# Recognizing the sheet and helices of a BLUF domain

A protein surface that mixes greasy side chains with hydroxyls, charges and exposed backbone poses a double problem. A binder must cover the nonpolar parts closely while giving new partners to any polar groups it cuts off from water. Here that surface was formed by the strands, helices and loops of a BLUF domain-containing protein from Marinilabiliales, and the binder was a 63-residue miniprotein with two helices.

Target sequence: MSKLIHIVYISISHRDLSEKELSDFLREIRAKNKKLNITGLLLYKDGSFIQVIEGEEETLQTLFKQVKNDSRHTNIIELLTEPITERSFPDWSMGFRVVETKDLEKIRGFSALMNEEHDSEVLPGIADQVLMLLNSFRHYT

Starting binder: MDPEELIVYFFLAFRFLVKLIKNGGVSPEDYKNLIKIFRKFFKPILPYLKKNFKKNIKEEEDQ

In silico complex, binder last:
């Protein structure tokens, strides 16, 4: 009896990937996923990846072990593994998107918030969820 | 918050977490707790990530 799951993980590219290297990486992933009946989504931002993969549990667990040994990834964090009733990306061996930062002032605000302790009055435009994450991390700095 | 901005901030928080761990002084227990916190904040982001991708997907070359 096969069980449909998804695994979501985040990682850092071993080095900055050129446009060609990223394209080759995607082609390799898409070919492998098609053979294994895996679907998913890859997000890329400034050397970091978020991947959502969907498929049979045994297949995905085996694949994820191989991902940990792939020289193109470091600092892999499994974010979520859980049963699903249906695929989110059924038509995509691997969807792909580059995520861009459009507002440099938001980056400066995030950096300031991470480096200083703030009371309930924080920089405008930062979501409560991000504030809670930042406050939690401050305990360990 | 715009779902796309939330995804951006999650990537930035990940980079900070990696830097924090690499700077040392994080015990194995603190490492486990930091990872648990990071995972907890991701769970509510996943639906927005899926919605954002589906909303913007038309063709691979649509920008």
């Amino acid at each position: 009896m096969s069980k449909l799951i998804h695994i979501v993980y985040i990682s850092i590219s071993h080095r900055d990937l050129s446009e060609k290297e990223l394209s080759d990486f995607l082609r390799e992933i898409r070919a492998k996923n098609k053979k294994l009946n895996i679907t998913g989504l890859l997000l890329y931002k400034d050397g970091s990846f978020i991947q959502v993969i969907e498929g049979e549990e045994e297949t995905l667990q085996t694949l994820f072990k191989q991902v940990k040994n792939d020289s193109r990834h470091t600092n892999i964090i499994e974010l979520l593994t859980e049963p699903i009733t249906e695929r989110s990306f059924p038509d995509w061996s691997m969807g792909f998107r580059v995520v861009e930062t459009k507002d440099l002032e938001k980056i400066r605000g995030f950096s300031a918030l991470m480096n200083e302790e703030h009371d309930s009055e924080v920089l405008p435009g930062i979501a409560d969820q991000v504030l809670m994450l930042l406050n939690s991390f401050r305990h360990y700095t | 918050m715009d779902p796309e901005e939330l995804i951006v901030y999650f990537f930035l928080a990940f980079r900070f977490l990696v830097k924090l761990i690499k700077n040392g002084g994080v015990s194995p227990e603190d490492y486990k707790n930091l990872i648990k916190i990071f995972r907890k904040f991701f769970k509510p982001i996943l639906p927005y990530l899926k919605k954002n991708f589906k909303k913007n997907i038309k063709e691979e070359e649509d920008q």

All structures and outcomes came from computation, and none was measured in the laboratory. Each variant was made from, and compared with, the best design so far, called the reference. Substitutions always refer to the binder.

## The second helix near the target's Trp92

Lys54Arg and Ile57Leu together raised predicted affinity. Arg54 kept lysine's hydrogen bond to the backbone of target Ser88, but lay against Phe89 instead of Ser88. Ile57 had touched only target Trp92, whereas Leu57 also reached Phe89 and Gly95. Fuller coverage of this aromatic patch probably helped, although neither substitution was tested alone. Both were carried forward in the new reference.

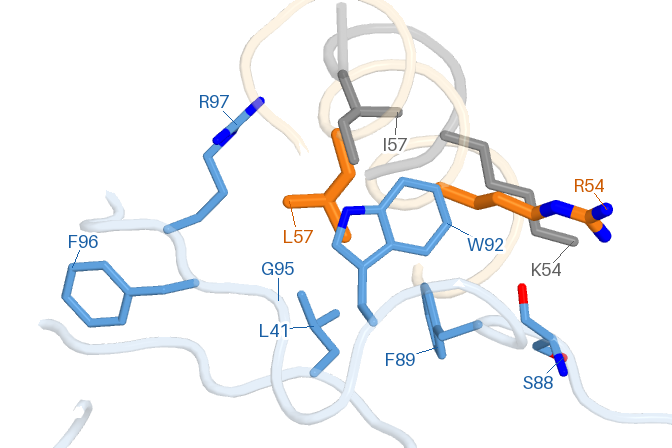
Lys54Arg and Ile57Leu near Ser88, Phe89 and Trp92, with old side chains gray, new ones orange and target residues blue. Dashes in these pictures mark polar contacts in a single prediction; some don't hold up in repeat predictions, and the text doesn't count them.

## Aromatic and charged positions along the binder

With Arg15Leu, in the first helix, computed binding went down sharply. Arginine had rested on target Ile12 and hydrogen-bonded to Ser48. Leucine, unable to form that bond, touched Lys45 instead, and the binder shifted, losing salt bridges to target Lys102 and Lys106. Arg15 may thus have helped hold the helix in register.

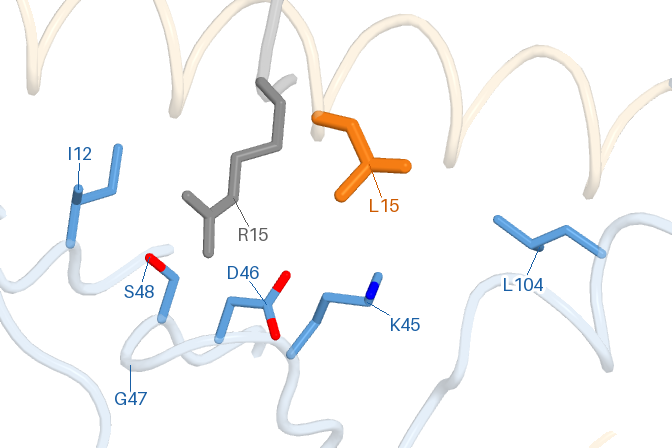
Arg15Leu beside target Ile12, Lys45 and Ser48.

Phe16Val, one residue along, left predicted affinity about the same, and the reference stood. The smaller side chain gave up target Met114 but still met Phe137, suggesting that a full ring was dispensable here.

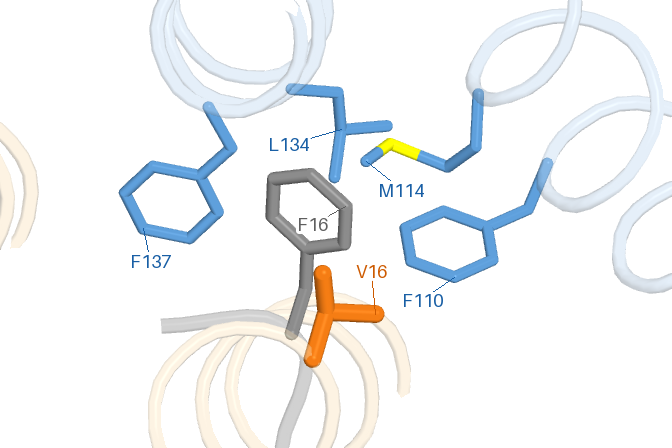
Phe16Val near target Met114 and Phe137.

A variant combining Leu34Pro and Gln63Trp ranked far lower. In the second helix, position 34 kept target Phe137 but lost Tyr140. At the tail, where glutamine had no steady partner, tryptophan reached target Phe96, and the binder moved. Proline lacks the amide hydrogen needed within a helix, making it a plausible but unproven cause.

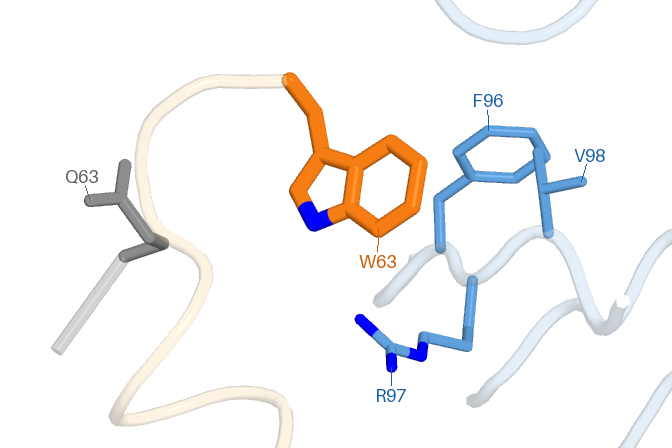
Gln63Trp near target Phe96, with the old binder laid onto the new pose.

Computed binding was essentially unchanged by Phe16Tyr with Lys58Glu, so neither was kept. Tyr16 retained target Met114 and lost Phe137, again suggesting a permissive position. Residue 58 in the second helix lay against target Trp92 with either charge, perhaps because the contact used its methylene groups.

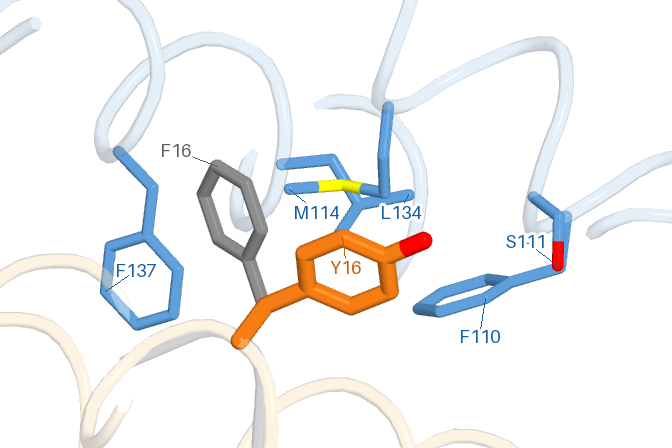
Phe16Tyr near target Met114 and Phe137.

Pairing Phe10Met with Gln63Trp lowered predicted affinity. Phe10, in the first helix, had covered Ile10, Ile50 and Leu79 on the target's sheet, where flexible methionine made no steady contact. Trp63 now lay against target Glu19, Leu22, Ser23, Leu26 and Phe96. This new patch apparently could not offset losing the ring, though the two effects were not separated.

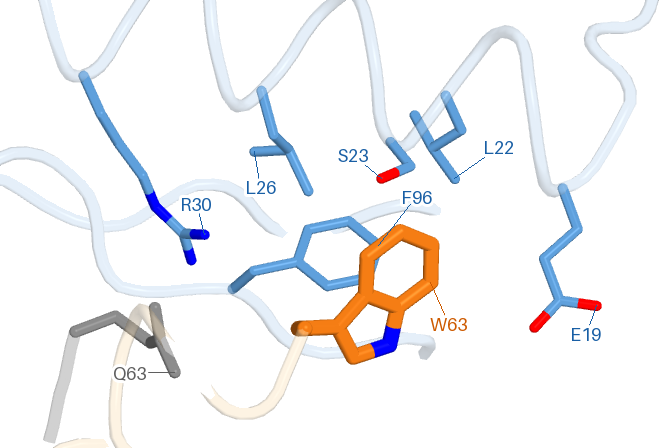
Gln63Trp among target Leu22, Leu26 and Phe96, with the old binder laid onto the new pose.

The Tyr48Phe variant ranked level with the reference and was not adopted. Neither ring at this second-helix position touched the target consistently, so removing the hydroxyl presumably cost nothing at the interface.

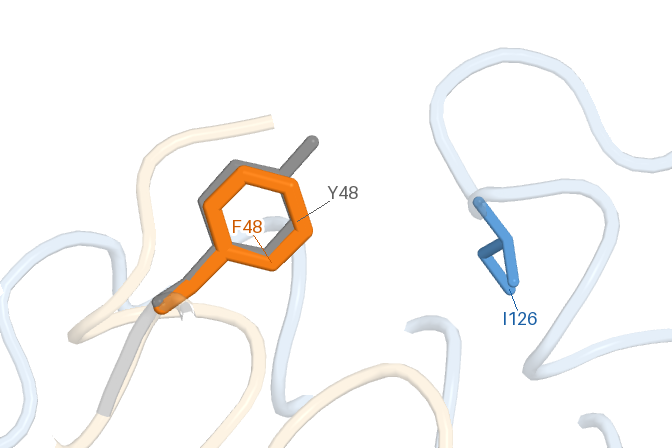
Tyr48Phe shown with target Ile126.

Phe11Tyr with Leu49Gly ranked far lower, and no reliable bound arrangement was predicted. In the reference, Phe11 of the first helix sat among target Leu43, Lys45, Ser48, Phe49, Ile50 and Val99, while Leu49 of the second touched Leu43. A hydroxyl could have crowded that pocket, and glycine could have loosened the helix, but their shares remained unknown.

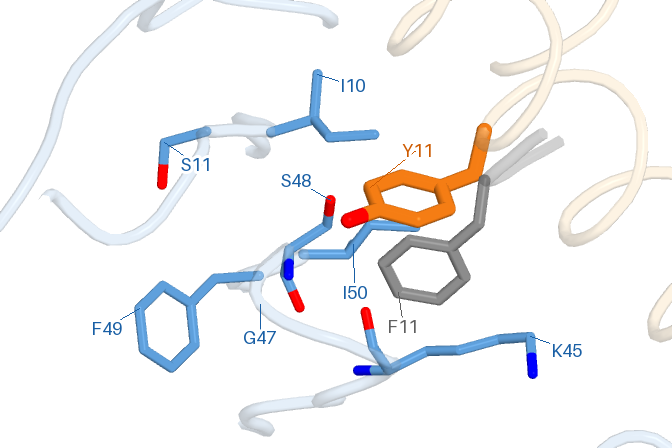
Phe11Tyr near target Lys45, Ser48 and Ile50, with the variant laid onto the earlier design's pose.

## The helical flank around the target's Gln129

Phe41Glu made little difference to computed binding and was not retained. The second-helix ring had touched target Gln129, Val130 and Leu133, and glutamate lost only Val130. In this pose the position may have been exposed enough for a carboxylate to stay in water.

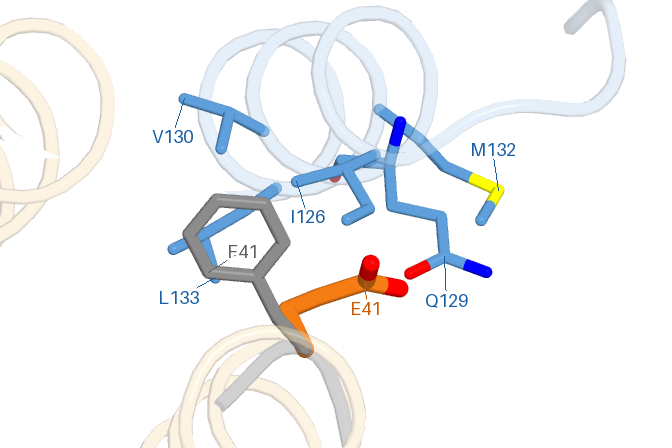
Phe41Glu beside target Gln129, Val130 and Leu133.

Predicted affinity held steady with Leu6Ile, leaving the reference in place. Leucine had no consistent partner in the target, and isoleucine merely grazed Gln129, so branching probably mattered little at this edge of the first helix.

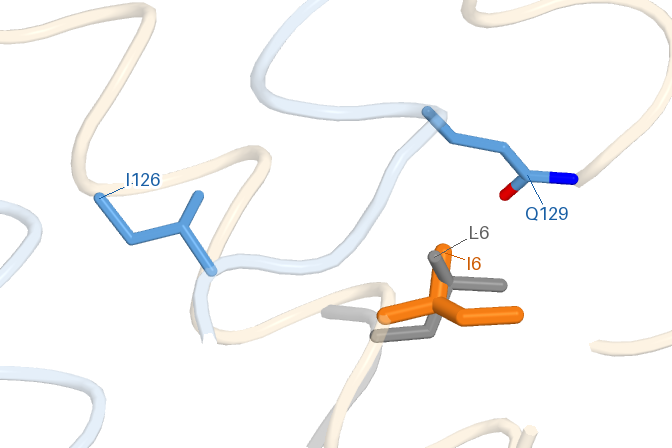
Leu6Ile near target Ile126 and Gln129.

## The second helix across the target's sheet

Asn33Gln with Lys50Leu ranked about the same and was set aside. Position 33 lost its contact with target Tyr140. Leu50 surrendered lysine's hydrogen bonds to target His6 and Ser88, but still lay against Ser88 and Phe89 and added Val52. Nonpolar contact may have compensated for the polar bonds.

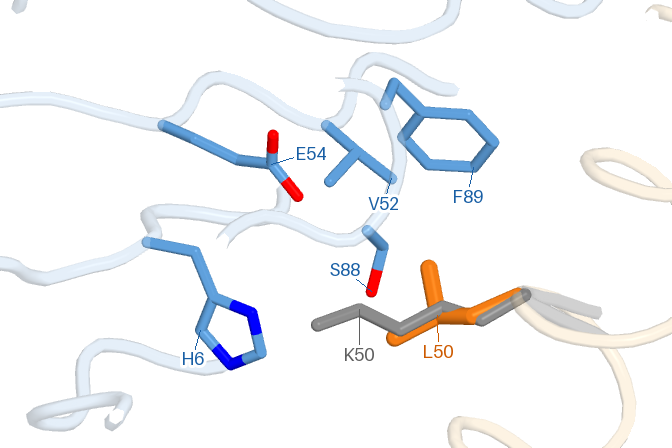
Lys50Leu among target His6, Val52, Ser88 and Phe89.

When Phe42Tyr was combined with Leu46Ala, the variant ranked far lower and yielded no dependable model of the complex. Phe42 had covered target Val8 and Leu79, and Leu46 had also touched Val8. Adding a hydroxyl while trimming a neighbor could have spoiled this nonpolar seam, although either change might have been responsible.

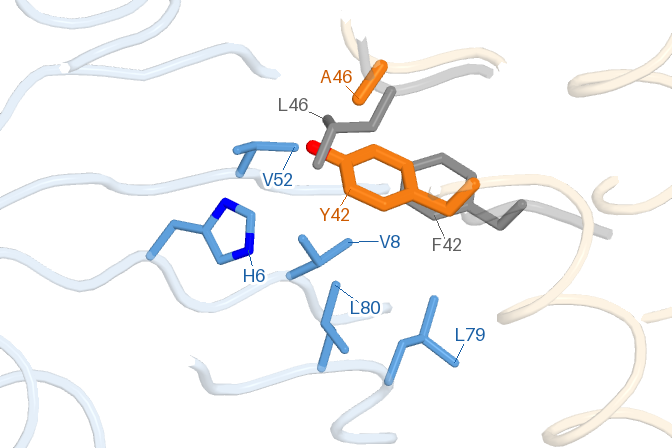
Phe42Tyr and Leu46Ala near target Val8 and Leu79.

## The surface around the target's Ser136 and Phe137

With Ala13Glu in the first helix, computed binding went up. Alanine had only brushed target Phe110, Leu133 and Phe137. Glutamate reached far enough to hydrogen-bond with target Ser111 and Ser136 while lying against Leu133 and Phe137. The serine hydroxyls probably repaid the cost of taking a carboxylate out of water.

The pose also changed: binder Met1 and Leu6 gained target Tyr140, while binder Phe38 left Leu79. The benefit may therefore have involved wider repacking. This variant became the reference.

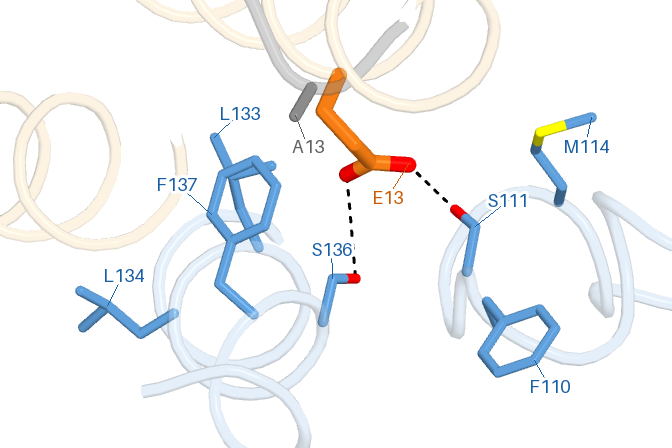
Ala13Glu among target Ser111, Leu133, Ser136 and Phe137.

Phe41Leu with Asn52Tyr, both in the second helix, gave a much lower predicted affinity. Phe41 now lay against target Phe137 and Tyr140, whereas leucine touched only Leu133 and the pose shifted. Position 52 made no steady contact in either form. The ring at 41, replaceable earlier, may have become important with its new aromatic neighbors, though an indirect effect of Tyr52 was not excluded.

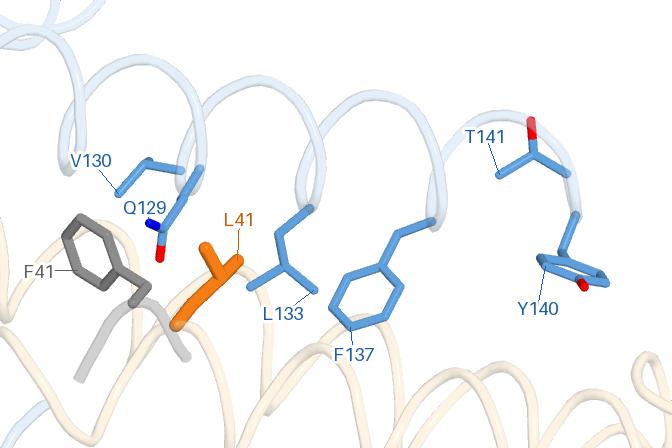
Phe41Leu near target Leu133, Phe137 and Tyr140.

Computed binding went down for Ile37Asp with Lys50Leu. In the second helix, Asp37 traded isoleucine's packing against target Leu134 and Phe137 for a hydrogen bond to Ser136. Leu50 again gained target Val52 and lost the bonds to His6 and Ser88, this time also forfeiting a salt bridge to Glu54. The binder shifted, and either trade could have been costly.

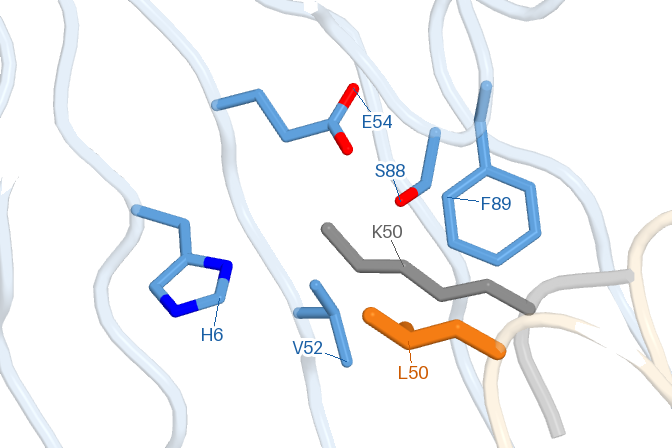
Lys50Leu near target His6, Val52, Glu54 and Ser88.

Ile37Asp with Leu46Arg also ranked lower. Asp37 made the same exchange, while Arg46 touched target Leu80 and formed a salt bridge with Glu82, where leucine had only skimmed the sheet. Both Asp37 variants shifted and lost the contacts of binder Met1 and Leu6 with target Tyr140. This suggested a preference for a nonpolar residue at 37, without isolating it.

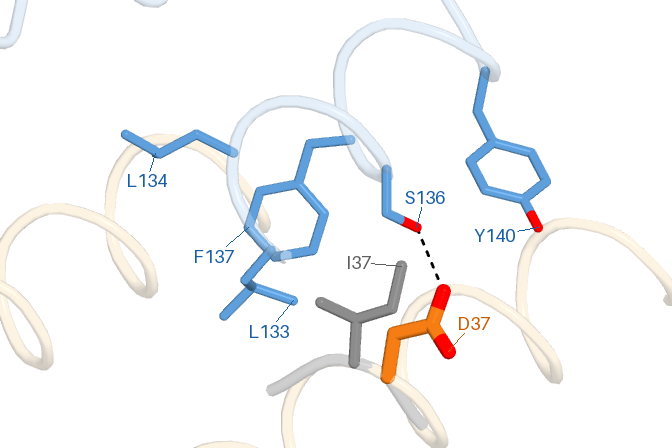
Ile37Asp beside target Leu134, Ser136 and Phe137.

## The first helix and the start of the second

Shortening an acidic side chain with Glu4Asp lowered predicted affinity. Both residues made only glancing contact with target Lys102, so the local contacts did not explain the result. Aspartate's weaker tendency to form a helix was one possibility.

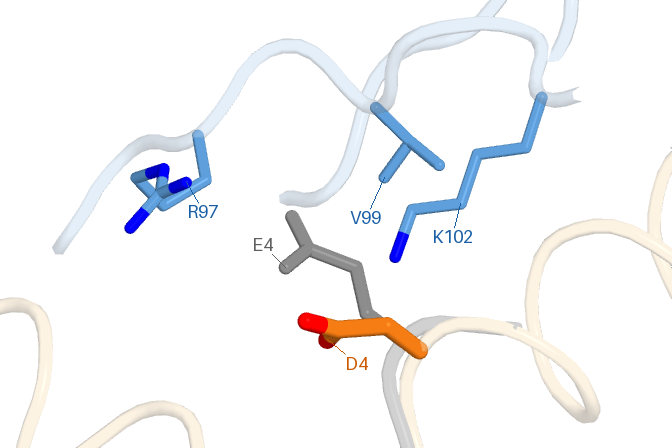
Glu4Asp near target Arg97, Val99 and Lys102.

Phe11Met sent computed binding steeply down. Methionine kept target Lys45, Ser48, Phe49 and Ile50 and added Tyr44, but lost Leu43 and Val99. Binder Tyr9 also lost its hold on target Phe110. A flexible chain apparently filled this pocket less well than a flat ring, a reading compatible with the earlier tyrosine variant if its hydroxyl or Gly49 was at fault.

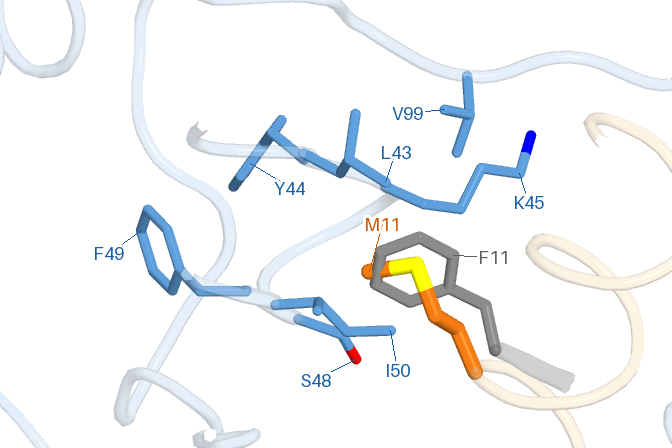
Phe11Met among target Leu43, Lys45, Ile50 and Val99.

The combination of Leu34Lys and Lys50Leu ranked far lower. Leu34 had lain against target Leu133 and Leu134, but lysine found no steady partner and the binder moved. Leu50 again exchanged its polar bonds for target Val52. Together with the proline variant, this suggested that position 34 favored a nonpolar helix-former, although neither replacement was examined alone.

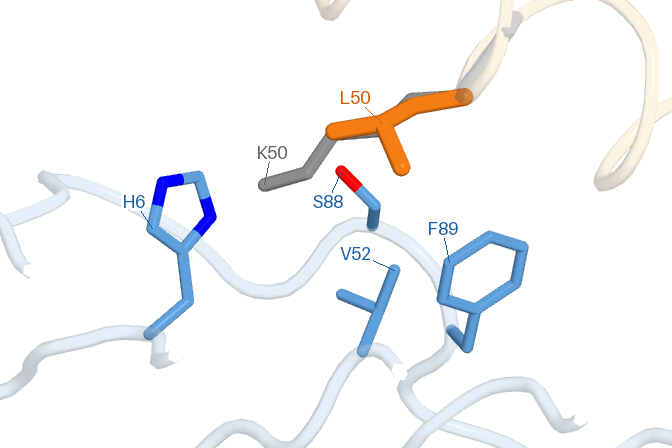
Lys50Leu near target His6, Val52 and Ser88, with the old binder laid onto the new pose.

## What this target asks of a binder

The best design carried Ala13Glu, Lys54Arg and Ile57Leu. It ranked far higher than the starting binder, and its interface was predicted with confidence.

Final binder: MDPEELIVYFFLEFRFLVKLIKNGGVSPEDYKNLIKIFRKFFKPILPYLKKNFRKNLKEEEDQ

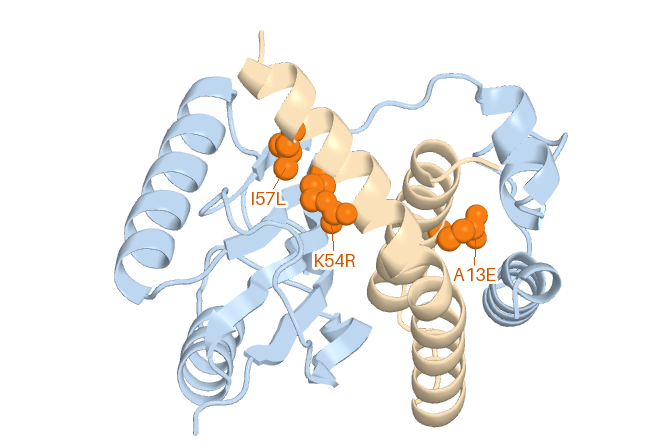
The final complex, with the target pale blue, the binder pale orange and side chains differing from the start as orange spheres.

The predictions favored a nonpolar core with well-placed polar partners. The clearest evidence supported binder Phe11 in the pocket by target Leu43 and Val99, binder Arg15 at target Ser48, and binder Glu13 at target Ser111 and Ser136. Arg54 and Leu57 were favored jointly at the target's Phe89 and Trp92 patch.

Paired substitutions suggested, less firmly, keeping binder Phe10 and Phe42 on the sheet, aliphatic residues at 34, 37, 46 and 49, and Phe41 once Glu13 was present. Positions 6, 16, 33, 48, 50 and 58 tolerated the changes tried before Glu13 was introduced, but that freedom might not survive a change of pose.

The predictions argued against methionine at 11, leucine at 15 and aspartate at 4, and more tentatively against proline or glycine within the helices. New tail contacts or salt bridges did not rescue variants that gave up nonpolar packing. The favored place for an added charge was one where hydrogen-bond partners awaited it and the surrounding packing could be maintained.